# Shaping a helical minibinder against oligoribonuclease

The site on Cutibacterium acnes oligoribonuclease posed a problem of mixed chemistry. Small nonpolar patches lay among charged side chains and exposed backbone, so a binder had to cover the former while satisfying the polar groups around them. The starting point was a 92-residue minibinder that faced the site with two helices.

Target sequence: MLVWIDCEMTGLDLAHDGLIEVAALVTDGQLNVQGEGVDVIIKPEPQWLDHMNDFVRNMHTTSGLLAELDKGLTMAQAQDQVLDYIRTYVPQAGKAPLAGNTIGTDRSFLAKDMPKLESYVHYRNVDVSSIKELARRWYPRAFGHSPEKQGNHRALADIQESIEELMYWREVLMVPSPGPETTRCDEIAAKYQGFLTGAGRD

Starting binder: MSEKELKDWLYNEMLADLAAIEAAFNAIRAKVDKAFQVLKDNAGSGAEKSRLEADKQLVHMQLDKAQEKIEKRFVRLYDAMDRAVEKMFGGQ

Modelled complex:
């Protein structure tokens, strides 16, 4: 199982900004979505709104998020609702990696504002932006034809677009399952064992 | 030139254009970093420096998105030229 998360914040300053929307979707390892997901809006601390710059404020106005903040949950309520959805499909803590797009940023804010949620997922990430960076360098044609994102700036819709992006990368960049046979895997592994370190090849 | 030779030439021209785009955006990123460092050096408080650092990150995110849009456009332009070569040789 993979736990997909996308966050919206008042900005990127960990000390002075915070979470205002968190969405989650669980998928299996083949990217089949489990359930309907969850999308929670969090009522910001007043100082987070005062800290928000004009660019971020305009983005959240355009997406409609800013107008919804007065009806937001507390941080604790929002974390509990997200965890309730995740636990339905991932009943053991520490087992499912955290997935998303540039997910390290989201993980930093989760660690600060929703530490129970952050510690519930496995420490490893599945970051779709890492595959995109390799595609830009190794497969520029495939990169250039990747699906257009609408850029809704709403967390659940952004998660769905990230999953669709990973589906595209899997089909265009990766060998189909079950991949090469054992003999071929052994040949490739031998080619690269010690390739840069020189261990056992000098 | 054969069809294959023309398509290979077009692909290499596309790689050169993408490399030029990358170099141009990296030059802009360096200027942004320098400008924000000057602003941070003149900031009156730690809170102001934290805001400036967050603003710099947002600018870099915008530059990344702009570069991706331009790169995708160039790939599609070269795809159109590649299809024109196929038509020239009878469409394979």
């Amino acid at each position: 199982m993979l736990v997909w998360i996308d966050c919206e914040m008042t900005g990127l300053d960990l000390a002075h900004d915070g979470l205002i929307e968190v969405a989650a979707l669980v998928t299996d390892g083949q990217l089949n979505v489990q359930g309907e997901g969850v999308d929670v809006i969090i009522k910001p601390e007043p100082q987070w709104l005062d800290h928000m710059n004009d660019f971020v404020r305009n983005m959240h106005t355009t997406s409609g998020l800013l107008a919804e903040l007065d009806k937001g949950l507390t941080m604790a309520q929002a974390q509990d609702q997200v965890l309730d959805y995740i636990r339905t499909y991932v009943p053991q803590a520490g087992k499912a990696p955290l997935a998303g797009n540039t997910i390290g940023t989201d993980r930093s804010f989760l660690a600060k504002d929703m530490p129970k949620l952050e510690s519930y997922v496995h420490y490893r990430n599945v970051d779709v932006s890492s595959i995109k960076e390799l595609a830009r360098r190794w497969y520029p044609r495939a990169f250039g034809h990747s699906p257009e994102k609408q850029g809704n700036h709403r967390a659940l819709a952004d998660i769905q677009e990230s999953i669709e992006e990973l589906m595209y990368w899997r089909e265009v960049l990766m060998v189909p399952s079950p991949g090469p046979e054992t003999t071929r895997c052994d040949e490739i592994a031998a080619k690269y064992q010690g390739f840069l370190t020189g261990a056992g090849r000098d | 030139m054969s069809e294959k030779e023309l398509k290979d030439w077009l692909y290499n021209e596309m790689l050169a254009d993408l490399a030029a785009i990358e170099a141009a955006f990296n030059a802009i990123r360096a200027k942004v970093d320098k400008a924000f460092q000057v602003l941070k050096d003149n900031a009156g408080s730690g809170a102001e420096k934290s805001r400036l650092e967050a603003d710099k990150q947002l600018v870099h995110m915008q530059l990344d998105k702009a570069q991706e849009k331009i790169e995708k456009r160039f790939v599609r332009l070269y795809d159109a030229m590649d299809r024109a070569v196929e038509k020239m040789f009878g469409g394979q």

All structures and outcomes were computed, and none was measured experimentally. Each mutant was built on the best design so far, the incumbent, and compared with it. Substitutions always refer to the binder.

## 1. D55N/E71W

On binder helix 2, D55 hydrogen-bonded to target N53, while E71 formed a salt bridge with target R136 and lay against F143. Predicted affinity was essentially unchanged, and the starting design stayed. N55 only grazed target N53, but W71 covered target R136, P140 and F143 and bonded to the P140 backbone. The added packing may have offset the lost polar pairings.

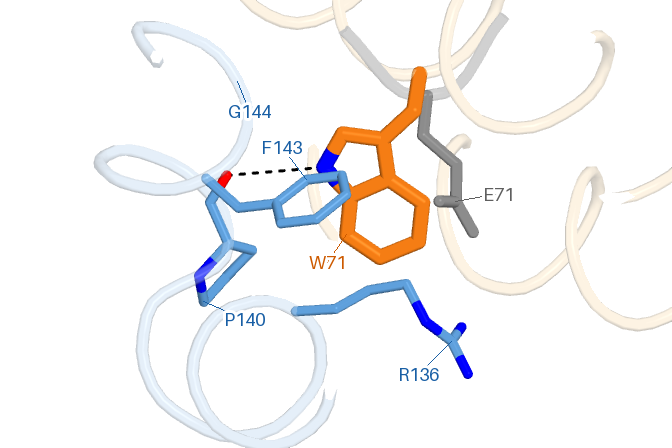
E71W beside target R136, P140 and F143, with the old side chain gray, the new one orange and target residues blue. Dashes in these pictures mark polar contacts in a single prediction; the text follows the consensus of the predictions, so the two can differ.

## 2. D55Y/Q57W

Tyrosine replaced the partner of target N53, and tryptophan replaced Q57, which skimmed target L12. The mutant slightly underperformed in silico and was dropped. W57 settled against target L12, but Y55 made no hydrogen bond, and binder A54 lost its own contact with L12. The larger rings seemed to trade away more than they added.

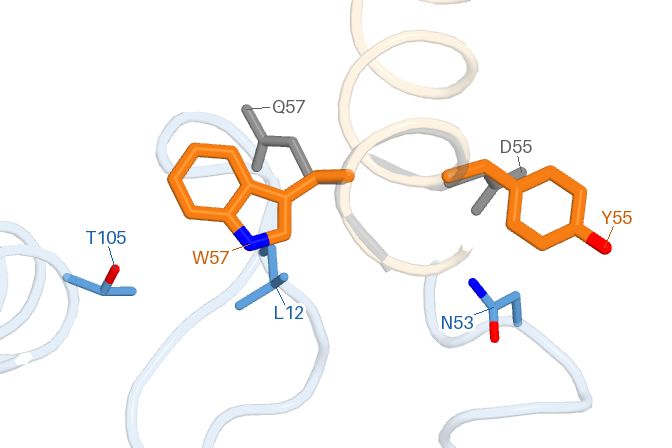
Q57W and D55Y with target L12, N53 and T105.

## 3. S50H/L58R

Binder S50 lightly touched target D13 and H16, and L58 rested on target L12 and V56. The modelled interface deteriorated, and the incumbent stood. The mutant could not be placed reliably, leaving its contacts unknown. Putting a charge against two aliphatic side chains was a plausible cause, although this pair did not isolate it.

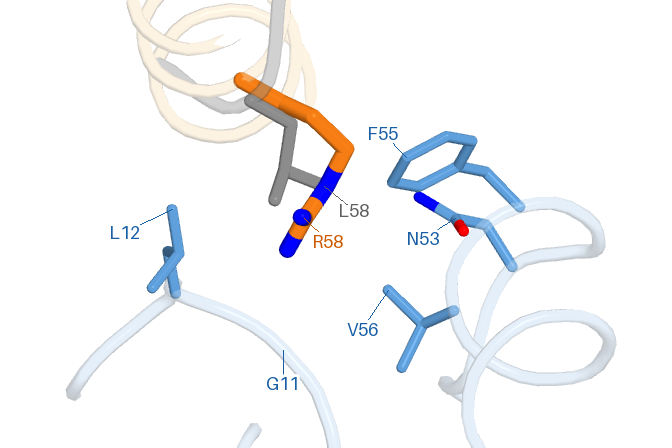
L58R with target L12, N53, F55 and V56.

## 4. Q62E/E71I/K72S

Binder Q62 lay on target F55, E71 paired with target R136, and K72 crossed target F143 and G144 to hydrogen-bond with S146. Predicted affinity held level, so nothing was adopted. E62 stayed on target F55, I71 packed against target R136 and F143, and S72 bonded to the target G144 backbone. These contacts apparently compensated for those removed.

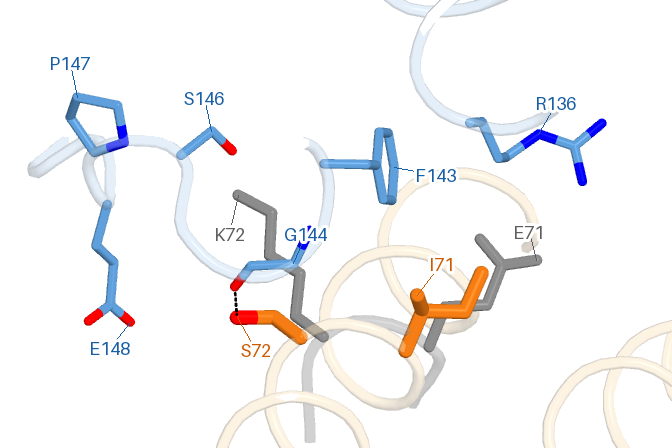
K72S and E71I with target R136, F143, G144 and S146.

## 5. K31E/A47D/V75I/A84E

Binder A47 brushed target H16, V75 sat against target R141 and G144, and K31 and A84 had no lasting contacts. This mutant outperformed the starting design in silico and became the incumbent. D47 packed against target H16 and hydrogen-bonded to it, I75 reached target P140, F143 and G144, and binder R76 gained a bond to the G144 backbone. Both glutamates stayed off the interface. Fuller packing or the new bonds could have helped, but no single substitution could be credited.

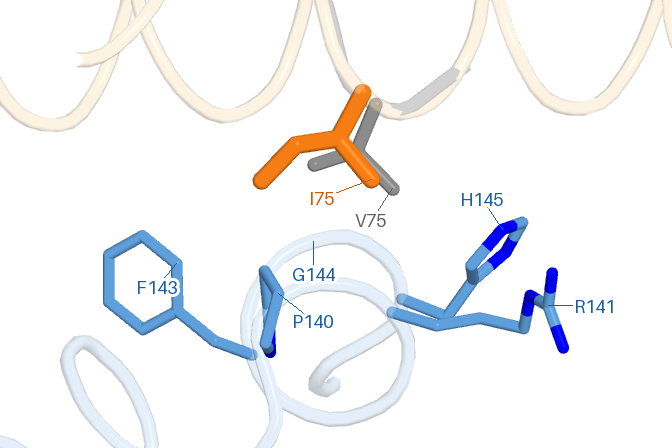
V75I among target P140, R141, F143 and G144.

## 6. M14H/A54Y/L58S/I75W

All four positions made packing contacts: M14 with target P140, A54 with target L12 and D13, L58 with target L12 and V56, and I75 with target P140, F143 and G144. Predicted affinity fell sharply, and the mutant was discarded. No dependable binding arrangement emerged. Enlarging two side chains while making two others polar may have disrupted both nonpolar patches.

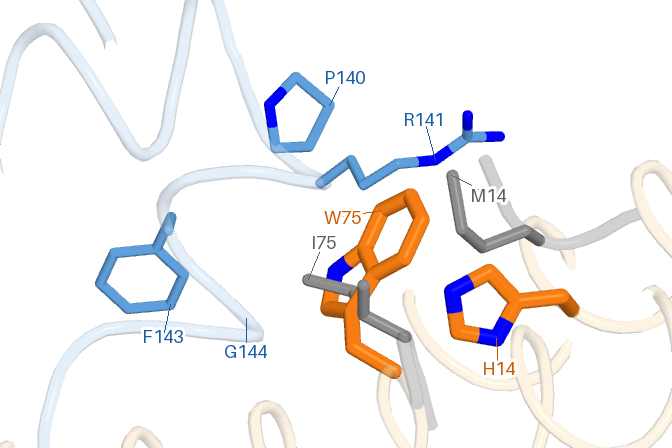
I75W and M14H with target P140, R141, F143 and G144.

## 7. E71V/K72S/D79S

In the incumbent, E71 paired with target R136, K72 engaged target F143, G144 and S146, and D79 formed a salt bridge with target R141 while touching H145. The mutant probably underperformed in silico and was not kept. V71 met target F143, S72 bonded to the target G144 backbone, and S79 to target H145. Two salt bridges were gone and binder I75 had left target F143, which together may have outweighed the gains.

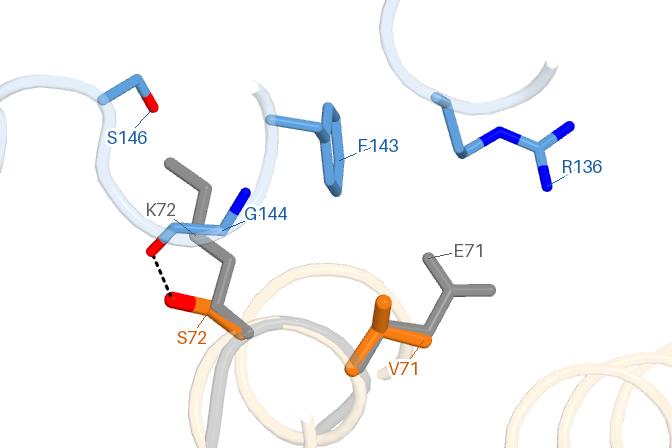
K72S and E71V with target R136, F143, G144 and S146.

## 8. Q57T/I75Y/D79N

Binder Q57 lay at the edge of target L12, I75 covered target P140, F143 and G144, and D79 met target R141 and H145. The modelled interface deteriorated badly, leaving the incumbent in place. T57 packed against target L12, and N79 bonded to target H145 but lacked the salt bridge. Y75 bonded to the target P140 backbone but missed F143, and binder R76 lost its bond to target G144. The ring was possibly too bulky for this spot.

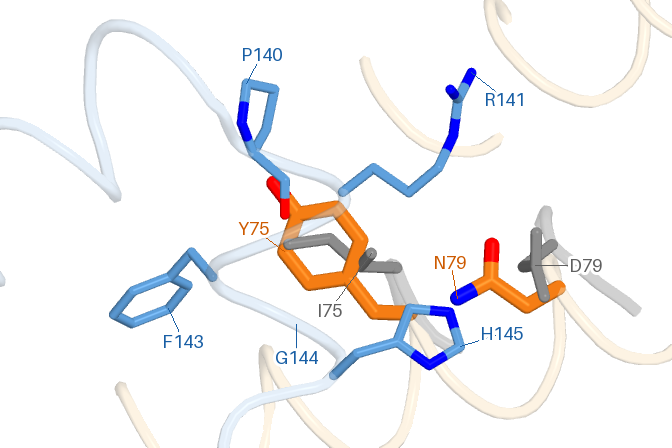
I75Y and D79N with target P140, R141, F143, G144 and H145.

## 9. I75L/R76T

Binder I75, on the patch around target P140, was exchanged for its isomer. Threonine replaced R76, which bonded to the target G144 backbone and paired with target E148. Predicted affinity fell, and neither substitution was retained. L75 kept the same partners, whereas T76 made no stable contact, making the loss of arginine's reach and charge the likelier explanation.

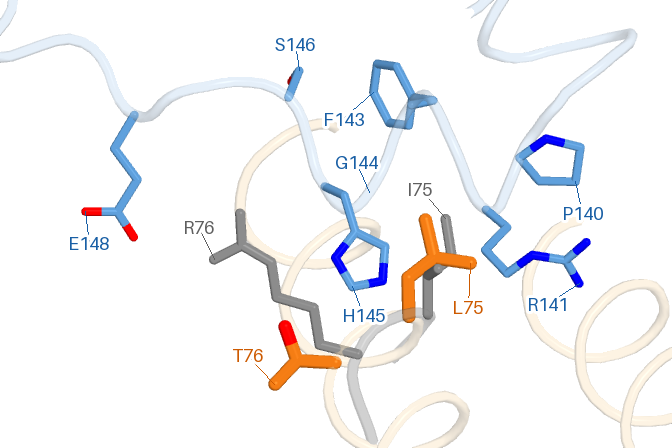
I75L and R76T with target P140, F143, G144 and E148.

## 10. L39M/D79S

L39, on binder helix 1, had no regular target partner, while D79 paired with target R141 and leaned on H145. The modelled interface improved, and this mutant became the incumbent. M39 remained out of contact, and S79 gave up the salt bridge but hydrogen-bonded to target H145. A small neutral hydroxyl may have cost less to desolvate than a carboxylate, though an indirect effect of M39 could not be excluded.

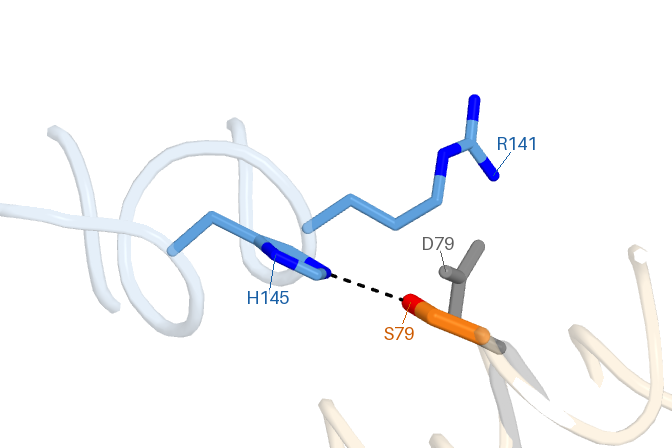
D79S with target R141 and H145.

## 11. A54Y/R76Q

Binder A54 nestled against target L12 and D13, and R76 now held the backbone of target G144 and S146 as well as the E148 carboxylate. The mutant underperformed in silico and was set aside. Q76 kept only the bond to target G144. Y54 retained alanine's partners, but binder S50 and R51 lost their hydrogen bonds to target D13. Either crowding by the ring or the missing arginine could have been responsible.

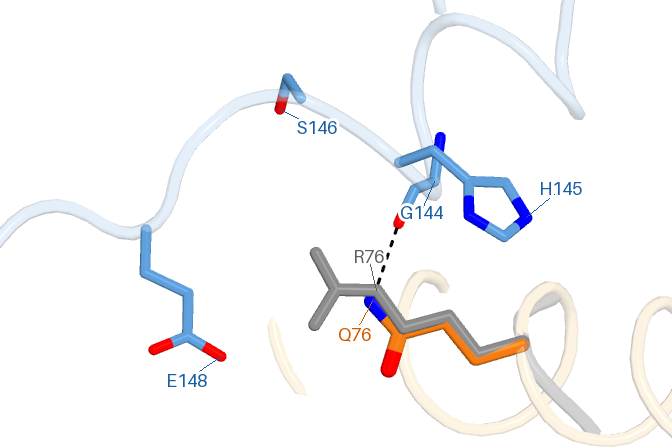
R76Q with target G144, S146 and E148.

## 12. V38I/L77A/D82T

None of these binder residues, V38 on helix 1 or L77 and D82 on helix 2, touched the target consistently. Predicted affinity rose slightly, and all three substitutions were carried forward. The new side chains also stayed clear of the target, so the contacts did not explain the gain.

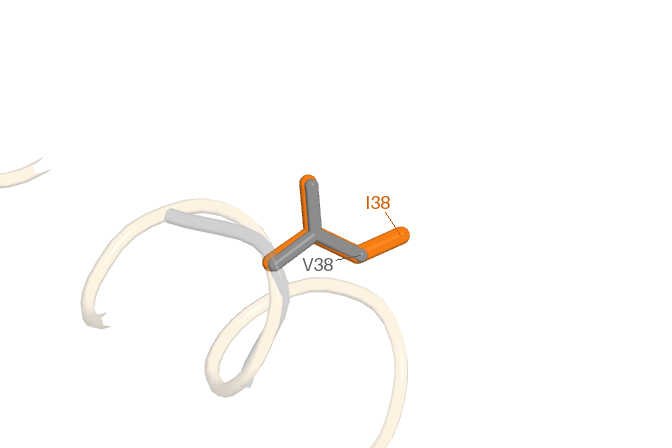
V38I, with no target residue near enough to be drawn.

## 13. Q57W/I75M

Binder Q57 still only grazed target L12, and I75 still covered target P140, F143 and G144. The mutant underperformed in silico by a wide margin and was rejected. W57 reached target L12 and T105, and M75 kept isoleucine's partners. However, binder Y11, M14 and R76 lost contacts with target R141, P140 and G144, respectively. The longer or larger side chains may have shifted the binder off these supports.

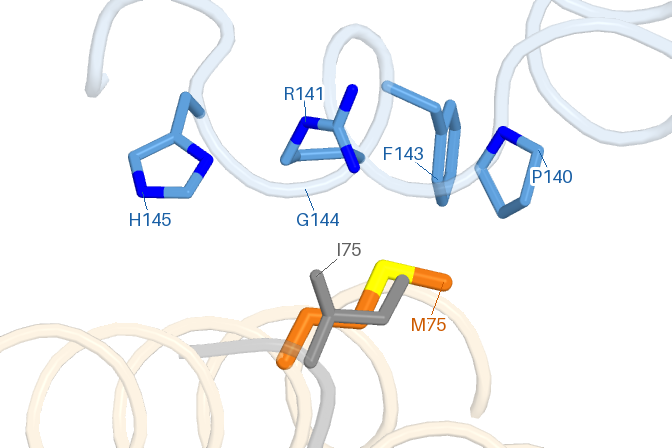
I75M among target P140, R141, F143 and G144.

## 14. D47A/I75V/A77M/S79D

Three positions returned to their starting residues: D47, which rested on target H16; I75, on the patch around target P140; and S79, bonded to target H145. A77 had no stable contact. Predicted affinity fell steeply, and the incumbent remained. A47 scarcely reached the target, V75 retreated to target R141 and G144, and D79 touched target R141 and bonded to H145 without a salt bridge. Binder S50 and R76 lost bonds to target D13 and G144, respectively. A poorly compensated charge at position 79 was one possible cause.

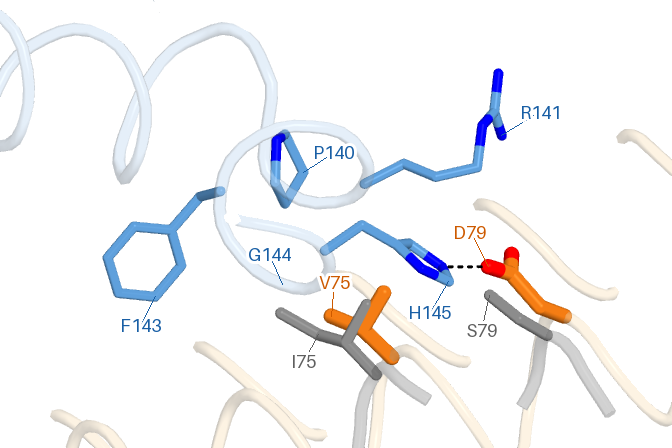
I75V and S79D with target P140, R141, G144 and H145.

## 15. D47A/I75V

This mutant repeated only the changes to D47, beside target H16, and I75, on target P140, F143 and G144. It ran about level with the incumbent in silico and was not adopted. A47 again made only glancing contact, and V75 lay on target R141 and G144. By comparison, the steep fall in mutant 14 appeared to depend on A77M, S79D or both. The result also cautioned against crediting mutant 5's gain to D47 and I75 alone.

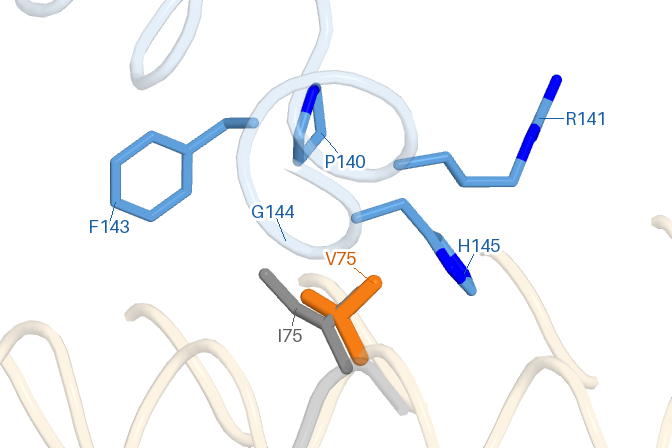
I75V among target P140, R141, F143 and G144.

## 16. S50H/Q67E

Binder S50 hydrogen-bonded to target D13, and Q67 just reached target R136. The modelled interface neither improved nor deteriorated appreciably, so the incumbent was retained. H50 only skimmed target D13 and A15, and E67 had no persistent partner. New salt bridges from binder R51 to target D17 and binder E68 to target R136 may have compensated. Tolerance of H50 here pointed to L58R as the likelier problem in mutant 3.

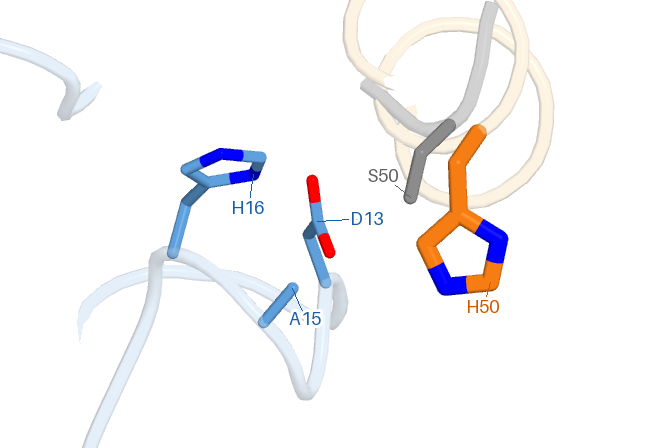
S50H with target D13, A15 and H16.

## The final design and what the target favors

The best design was mutant 12, carrying K31E/V38I/L39M/A47D/V75I/L77A/D79S/D82T/A84E relative to the start. It far outperformed the starting design in silico, with moderate confidence in its predicted interface.

Final binder: MSEKELKDWLYNEMLADLAAIEAAFNAIRAEVDKAFQIMKDNAGSGDEKSRLEADKQLVHMQLDKAQEKIEKRFIRAYSAMTREVEKMFGGQ

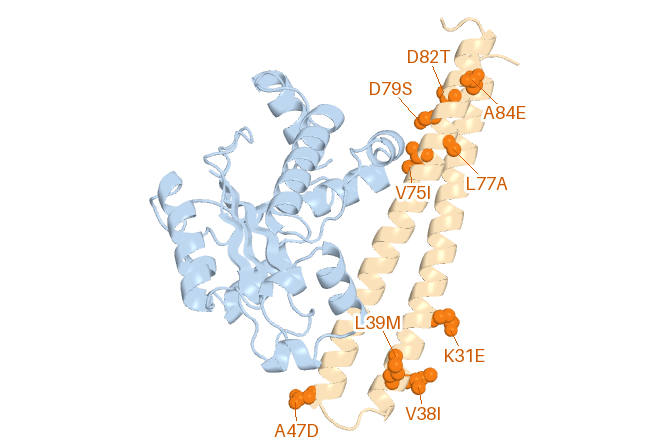
The final complex, with the target pale blue, the binder pale orange and side chains that differ from the start as orange spheres.

Binder helix 2 carried most of the modelled interface, supported by Y11, M14 and E22 on helix 1. The predictions favored a compact, β-branched side chain at binder position 75, beside target G144. Isoleucine and valine both served, whereas every mutant with tryptophan, tyrosine, methionine or leucine there underperformed, always alongside other substitutions. They also favored arginine at 76, reaching target E148 and the nearby backbone, and probably a small neutral hydrogen-bonding residue at 79, beside target H145.

Around target L12, the predictions favored keeping binder position 54 small and 58 aliphatic. The salt bridge from binder E68 to target K132 persisted but was never tested by substitution, while positions 50, 71 and 72 tolerated change in some combinations. The changes to avoid, as far as these combined substitutions showed, were added bulk at 54, 57 or 75, a charged or polar residue at 58, and loss of the arginine at 76.